# Side-chain preferences of an antibody Fv designed against dihydroneopterin aldolase

A lone loop tryptophan marks this site on *Haemophilus influenzae* dihydroneopterin aldolase, a largely helical surface where tyrosines lie among acidic and polar side chains. The binder is an antibody Fv. All structures and binding effects described here are calculated, and none is measured.

Target sequence: MDRVFIEELTVFAQIGVYDWEQQIKQKLVFDLEMAWDCKQAAETDDVVYCLNYAEVSQAIIDYVESKPFLLIERVAYEVADLLESRYQLQGLKIKLSKPKAVAQARNVGVLIVRGCLK

Starting Fv: VH: QVQLVQSGAEVKKPGASVKVSCKASGYTFIYHAINWMRQAPGQGLEWMGWINPAIGITTYADKFQGRVTFTLDTSISTAYMELSRLRSDDTAVYYCARDGPGPIRSGYFDIWGQGTLVTVSS VL: DVVMTQSPLSLPVTLGQPASISCRSSQSLPRVLGKIYLHWYLQKPGQSPQLLIYELSNRFSGVPDRFSGSGSGTDFTLKISRVEAEDVGVYYCMQSLRLPLTFGQGTKLEIK

In silico complex, binder last:
């Protein structure tokens, strides 16, 4: 299955279970793979058949930055729901990272998989 | 000038299927999503799902999953909704509606078909 | 599911007077891609629904300027500044941010 991908999409969000976390914006990083059949776009050279990854990126930023969250699992699931609902994705992988969450780790995060990319 | 014209009223028995057509004119069919709604007599509106006519991918509301199928014939700019295993509580007016601009749904319905009454009675 | 709750369900209004319809969502409807995905429809007696207001506050083509939409978060309002006889019908709000798309129960506006 062809894939459209977005790497290292950075957002700044209110995220975390502690009161101090809710008073600041923290960096979250998204890496996405979205199942998308590219054949008809390639054959026609017509944008109507494309997944608009610029729009997808902006939708993620707008949604995540619009409200506070406690858990990155919730962020990842709500973003997946948003994208599936708007773009009818047949499959989706989201890696959501919170890079500075654990001082001794380079990175921590969640990886969720939906649809045909399971 | 832009319009959606639906097929005529139908009377069905429980257990049967119905297929409602929705013919689009006055615009480029694949540039707007098609949504399906229904309205039981004296009741409000209920969204059933939508289809992207450029790529043919469907989304069904969970309530209708397994009983409803959306299809297209892009050569005649027509969308279809088929509802199977009909029950008396499926009696309703069924509407197709055009989503706002773009092949991906904009989320509002700017043109509605005239509605198709489907009556399910024994 | 995002539940849309309209108030009032029945709205008798004197001609020429203002009317206001409330729509509350069970979850926040934030601005995404510059838009709030909250819309209003009017279903006149015996007719299909027709779009009035899209994306919170934009009047659809041909809709008189006496109709206006506003709100944020979970609370949204449709206002009619001066009700005319042609405004009779059932008004529905709808959210389209999350699946399934959901309508309010409807508000029946009548001239008293």
């Amino acid at each position: 299955m062809d894939r459209v991908f977005i790497e290292e999409l950075t957002v700044f969000a209110q995220i975390g279970v502690y009161d101090w976390e809710q008073q600041i914006k923290q960096k979250l990083v998204f890496d996405l793979e979205m199942a998308w059949d590219c054949k008809q776009a390639a054959e026609t050279d017509d944008v109507v058949y494309c997944l608009n990854y610029a729009e997808v990126s902006q939708a993620i930023i707008d949604y995540v930055e619009s409200k506070p969250f406690l858990l990155i699992e919730r962020v990842a699931y709500e973003v997946a729901d948003l994208l599936e609902s708007r773009y009818q994705l047949q499959g989706l992988k989201i890696k959501l990272s919170k890079p500075k969450a654990v001082a001794q780790a380079r990175n921590v995060g969640v990886l969720i998989v939906r649809g045909c990319l399971k | 000038q832009v319009q959606l014209v639906q097929s005529g009223a139908e009377v069905k028995k429980p257990g049967a299927s119905v297929k409602v057509s929705c013919k689009a004119s006055g615009y480029t069919f694949i540039y707007h999503a098609i949504n399906w709604m229904r309205q039981a007599p004296g009741q409000g509106l209920e969204w059933m799902g939508w289809i992207n006519p450029a790529i043919g991918i469907t989304t069904y509301a969970d309530k209708f999953q397994g009983r409803v199928t959306f299809t297209l014939d892009t050569s005649i700019s027509t969308a279809y909704m088929e509802l199977s295993r009909l029950r008396s509580d499926d009696t309703a007016v069924y509407y197709c509606a055009r989503d706002g601009p773009g092949p991906i749904r904009s989320g509002y319905f700017d043109i509605w078909g005239q509605g198709t009454l489907v009556t399910v009675s024994s | 599911d995002v539940v849309m709750t309209q108030s009032p369900l029945s709205l008798p209004v004197t001609l020429g007077q203002p009317a206001s319809i409330s729509c509350r969502s069970s979850q926040s409807l934030p601005r995404v891609l510059g838009k709030i995905y909250l819309h209003w429809y009017l279903q006149k007696p015996g007719q299909s629904p027709q779009l009035l207001i899209y994306e919170l506050s934009n009047r659809f083509s041909g809709v008189p300027d006496r109709f206006s939409g506003s709100g944020s978060g979970t609370d949204f309002t449709l206002k009619i500044s001066r009700v005319e006889a042609e405004d009779v019908g059932v008004y529905y709000c709808m959210q389209s941010l999350r699946l399934p798309l959901t309508f309010g129960q409807g508000t029946k506006l009548e001239i008293k």

Binder residues are labelled HC (heavy chain) or LC (light chain), and residues without a label belong to the target. Numbering runs sequentially along each chain and follows no antibody scheme.

In the starting model, CDR-H2 meets target Trp36, Val48, Tyr49 and Gln88, while CDR-H3 reaches Val48, Ser85 and Tyr87. CDR-L1 lies along the helical stretch from Glu55 to Ser66, and CDR-L3 contacts Tyr63, Glu78 and Ser85. Each round edits the current lead, the best design so far, and is compared with it.

## Round 1

Introduced together, HC Ile57 to His and LC Leu33 to Lys are a large setback for predicted binding. In the current lead, HC Ile57 of CDR-H2 rests against Gln88 and hydrogen-bonds to it through its backbone. LC Leu33 of CDR-L1 covers Glu55, Gln58 and Ala59, with its backbone bonded to Asp62. The edited Fv cannot be placed reliably on the target, so its contacts are unknown, and neither edit can be blamed alone. Both are dropped.

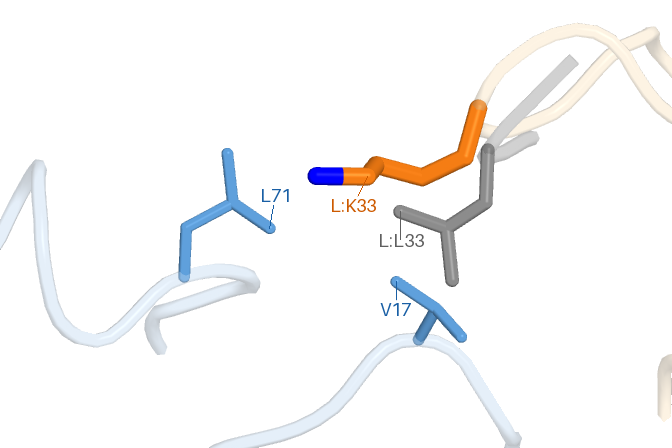
LC Leu33 to Lys, with the old binder overlaid on the new pose, the old side chain in gray, the new in orange, and target Val17 and Leu71 in blue. The close-ups each come from a single predicted structure, whose polar contacts are dashed; a bond that most other predictions lack is treated as absent in the text.

## Round 2

Following HC Trp50 to Gln, the complex shows impaired binding in the model. This CDR-H2 tryptophan lies against the loop residue Gln88. Glutamine keeps that contact and adds a hydrogen bond, and HC Asn52 also bonds to Gln88, but HC Ile57 and HC Thr59 lose their hold on it. The new polar contacts may displace a better arrangement. The starting design remains the current lead.

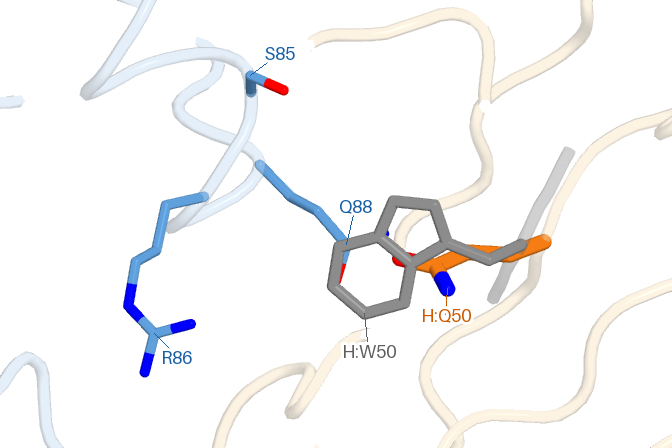
HC Trp50 to Gln, with target Ser85, Arg86 and Gln88.

## Round 3

HC Arg105 to Thr with LC Leu33 to Lys: a far worse binder by prediction. Beforehand, HC Arg105 of CDR-H3 hydrogen-bonds to the Ser85 backbone, and LC Leu33 sits on the helix around Ala59. Afterwards, no dependable pose emerges. The lysine shared with round 1 is a suspect, despite the acidic residues nearby, but it has not been tested alone. Neither edit is kept.

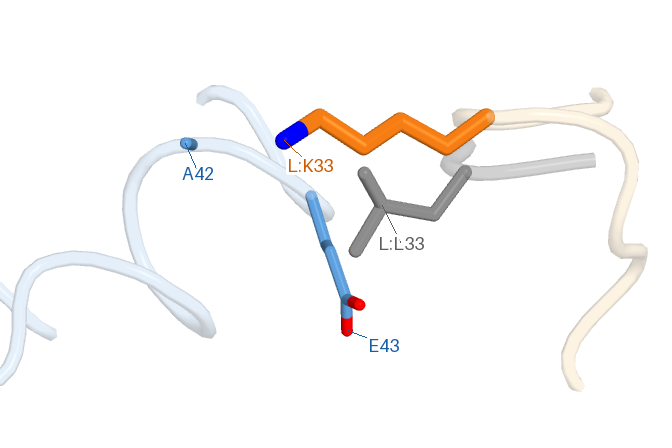
LC Leu33 to Lys, with the old binder overlaid on the new pose, beside target Ala42 and Glu43.

## Round 4

Once HC Trp50 to Thr is introduced, the Fv is predicted to bind neither more tightly nor more weakly. The short threonine only grazes Gln88, where the indole packed, and HC Ile57 loses its backbone bond to that residue. Elsewhere, HC Ile30 gains contact with Tyr49 and HC Arg105 adds a hydrogen bond to Ser85, which may offset the losses. The current lead keeps its tryptophan.

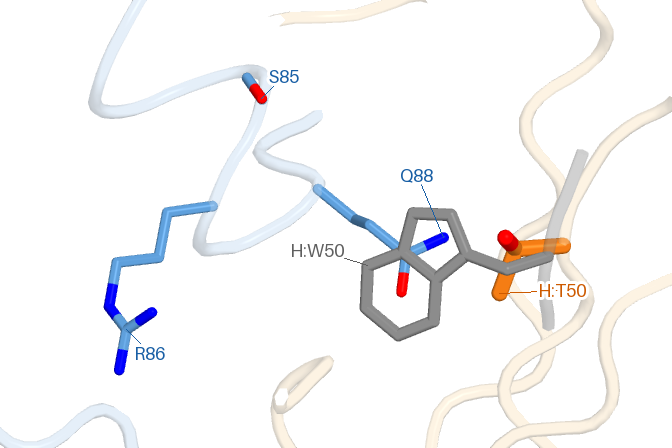
HC Trp50 to Thr, with target Ser85, Arg86 and Gln88.

## Round 5

Introduced into this binder, LC Leu99 to Gln is an improvement for computed binding. Both side chains at this CDR-L3 position sit against the helical residue Ser85, so the contacts do not explain the gain. An amide may simply suit the surroundings of a serine hydroxyl better than a hydrocarbon does. The edit enters the current lead.

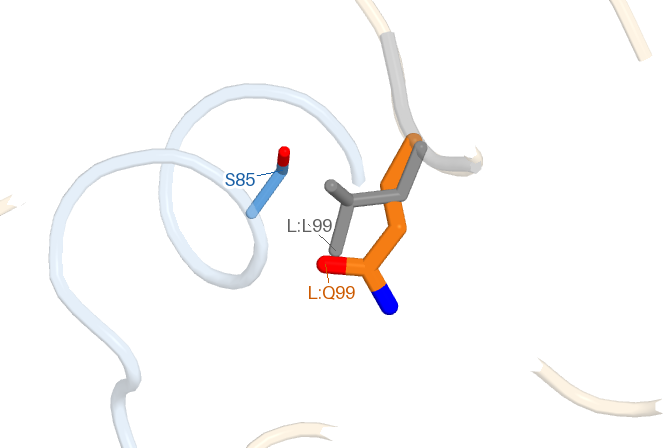
LC Leu99 to Gln beside target Ser85.

## Round 6

Following HC Ile55 to Gln, the modelled complex shows essentially unchanged binding. Glutamine preserves the contact between this CDR-H2 position and Trp36 and adds a hydrogen bond to the Tyr49 backbone. Bonds also appear from HC Tyr31 to Asp46 and from LC Tyr37 to Arg86. They bring no net benefit, perhaps because polar groups must give up water to form them. The edit is not carried forward.

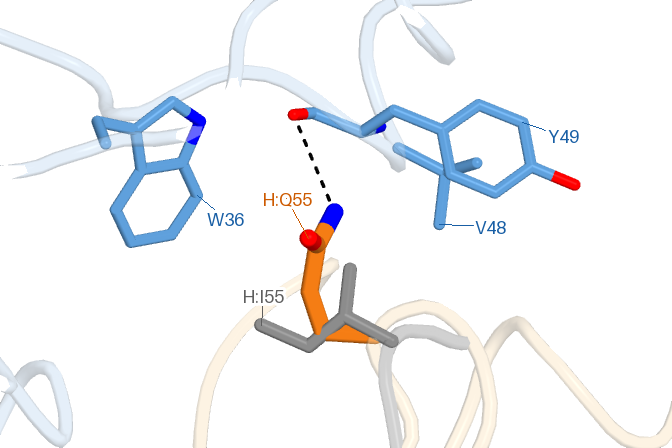
HC Ile55 to Gln, with target Trp36, Val48 and Tyr49.

## Round 7

HC Ile57 to Leu: a slightly better binder in the prediction. Like isoleucine in the current lead, leucine lies against Gln88 and the strand residue Gln90 and bonds to Gln88 through its backbone. The unchanged contacts leave this small gain unexplained, although moving the side-chain branch outward could ease the fit. Leucine is retained.

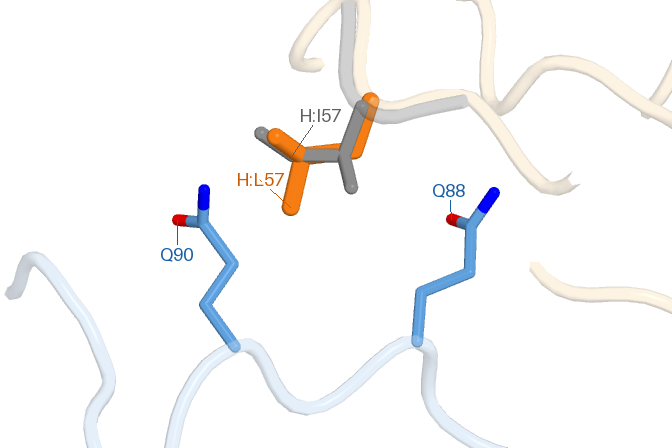
HC Ile57 to Leu, with target Gln88 and Gln90.

## Round 8

Once LC Tyr37 to Trp and LC Arg98 to Phe are introduced, the Fv becomes a tighter binder in the model. In CDR-L1, tyrosine scarcely reaches Arg86, whereas the larger indole settles against it. In CDR-L3, the arginine hydrogen-bonds to Tyr63 and, in the current lead, forms a salt bridge with Asp81. Phenylalanine trades these for packing against Tyr63, Asp81 and Leu82. HC Ile104 and the backbone of HC Arg105 also engage Arg86.

Aromatic faces generally pair well with arginine, tyrosine and leucine, so either edit could contribute, and their effects cannot be separated. Both join the current lead.

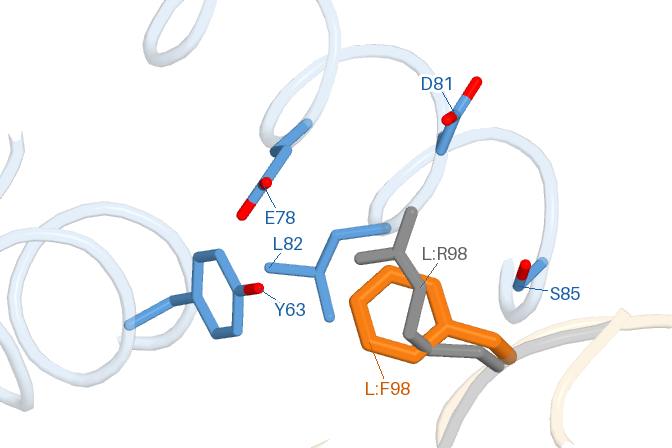
LC Arg98 to Phe, with target Tyr63, Glu78, Asp81, Leu82 and Ser85.

## Round 9

Introduced into this binder, LC Phe98 to His is a setback for predicted binding. Histidine stays against Tyr63 but gives up Asp81 and Leu82. CDR-H3 also loosens, with HC Pro103 leaving Val48 and HC Ile104 leaving Arg86 and Tyr87. The smaller, more polar ring seems less able to span this helical patch. Phenylalanine stays.

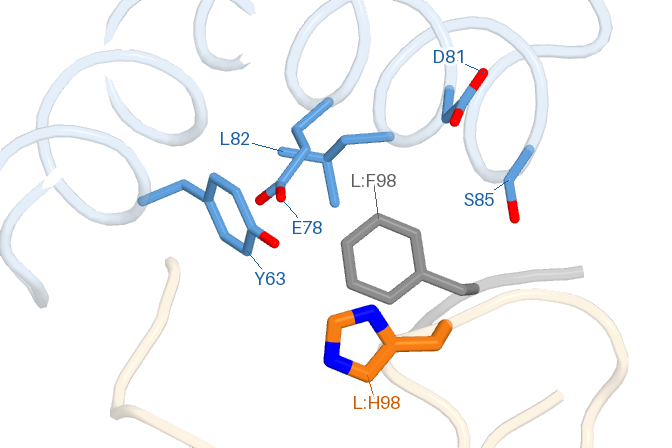
LC Phe98 to His, with target Tyr63, Asp81 and Leu82.

## Round 10

Following LC Leu33 to Val, the complex is computed to show impaired binding. Valine retains Glu55, Ala59 and the backbone bond to Asp62, but no longer reaches Gln58. Packing is also lost between HC Leu57 and Gln88, HC Pro103 and Val48, and HC Ile104 and Arg86. Since both side chains are nonpolar, the length or shape of leucine probably matters here. The edit is discarded.

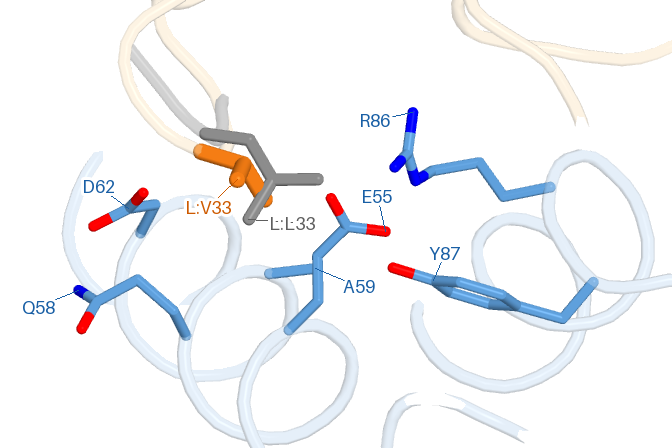
LC Leu33 to Val, with target Glu55, Gln58, Ala59 and Asp62.

## Round 11

HC Trp50 to Thr, now on the updated lead: a worse binder by prediction. Threonine again makes only marginal contact with Gln88. HC Leu57 gains Trp36 and the LC Ser96 backbone bonds to Arg86, but HC Ile104 leaves Arg86, and HC Arg105 comes close to its like charge. That rearrangement may explain why an edit that is neutral in round 4 carries a cost in this background. Tryptophan is kept.

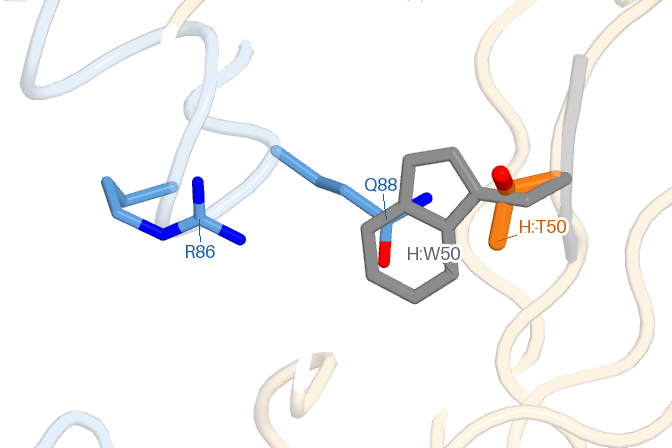
HC Trp50 to Thr, with target Arg86 and Gln88.

## Round 12

Once HC Tyr31 to Arg and HC Ile104 to Met are introduced, expected binding is about as tight as before. In CDR-H1, arginine largely surrenders the contact that tyrosine makes with Val48. In CDR-H3, the flexible methionine keeps Arg86 and Tyr87 and extends to Trp36. HC Asn52 also replaces HC Thr59 as a hydrogen-bond partner of Gln88. A loss and a gain may cancel, or both edits may matter little. Neither is adopted.

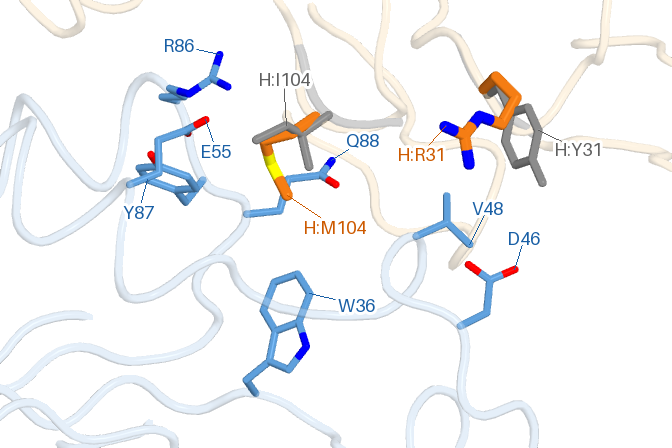
HC Ile104 to Met and HC Tyr31 to Arg, with target Trp36, Val48, Arg86 and Tyr87.

## Round 13

Introduced into the current lead, HC Asn52 to Leu is a setback for modelled binding. Either residue at this CDR-H2 position merely brushes Gln88, so direct contacts offer no explanation. Elsewhere, HC Tyr31 loses Val48, HC Ala54 loses Tyr49 and HC Ile104 loses Arg86, while HC Arg105 approaches that positive charge. Asparagine may help to shape the loop, and it is retained.

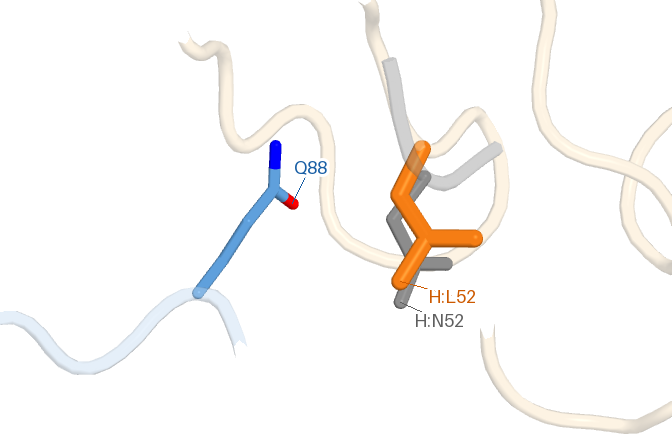
HC Asn52 to Leu beside target Gln88.

## Round 14

Following HC Arg105 to Met and LC Phe98 to His, the complex shows impaired binding in the prediction. Methionine keeps the bond from its own backbone to Arg86 but cannot replace the side-chain bond from arginine to the Ser85 backbone. Histidine again holds only Tyr63, while LC Trp37 loses Arg86 and LC Leu97 loses Leu82. Because histidine alone is unfavorable in round 9, the effect of methionine remains uncertain. Both edits are dropped.

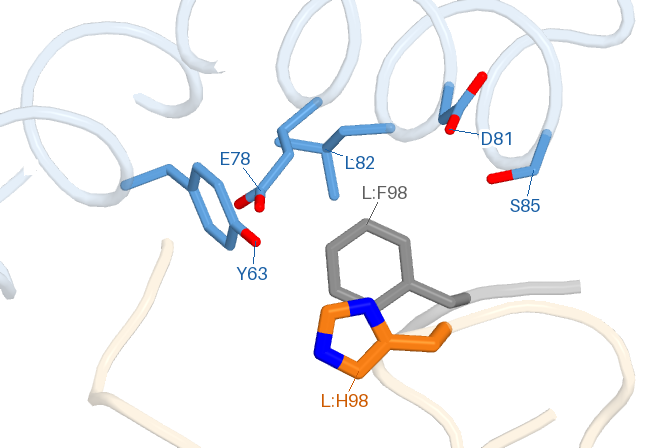
LC Phe98 to His, with target Tyr63, Glu78, Asp81, Leu82 and Ser85.

## The final design

The best design is the lead from round 8, which carries HC Ile57 to Leu, LC Tyr37 to Trp, LC Arg98 to Phe and LC Leu99 to Gln. It is predicted to bind far better than the starting Fv, and its interface is modelled with confidence.

Final Fv: VH: QVQLVQSGAEVKKPGASVKVSCKASGYTFIYHAINWMRQAPGQGLEWMGWINPAIGLTTYADKFQGRVTFTLDTSISTAYMELSRLRSDDTAVYYCARDGPGPIRSGYFDIWGQGTLVTVSS VL: DVVMTQSPLSLPVTLGQPASISCRSSQSLPRVLGKIWLHWYLQKPGQSPQLLIYELSNRFSGVPDRFSGSGSGTDFTLKISRVEAEDVGVYYCMQSLFQPLTFGQGTKLEIK

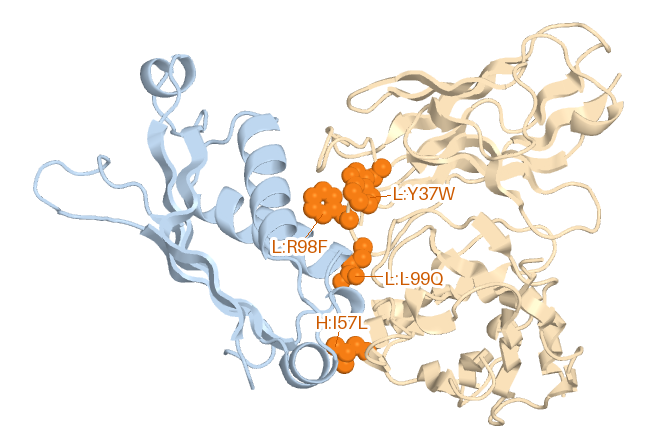
The whole final complex, with the target in pale blue, the binder in pale orange and the side chains that differ from the start as orange spheres.

## What the target favors

On the light chain, the predictions favor phenylalanine at LC 98, spanning Tyr63, Asp81 and Leu82, together with tryptophan at LC 37 against Arg86. They favor leucine at LC 33, long enough to reach Gln58, and a neutral polar glutamine at LC 99. In the final model, that glutamine bonds to the Glu84 backbone and, through its own backbone, to Ser85.

On the heavy chain, the favored arrangement surrounds Gln88 with a large aromatic at HC 50, leucine (marginally) at HC 57 and a hydrogen bond from HC Thr59, with asparagine nearby at HC 52. HC Ile104 and HC Arg105 hold the stretch from Ser85 to Tyr87, although neither is tested alone. HC 55, against Trp36, accepts isoleucine or glutamine.

The predictions disfavor histidine at LC 98, valine at LC 33, leucine at HC 52 and glutamine at HC 50, where threonine is at best neutral. Lysine at LC 33 warrants caution, since both designs containing it lack a reliable pose. Overall, they favor preserving close packing and the existing bonds around Gln88 over simply adding hydrogen bonds or positive charge.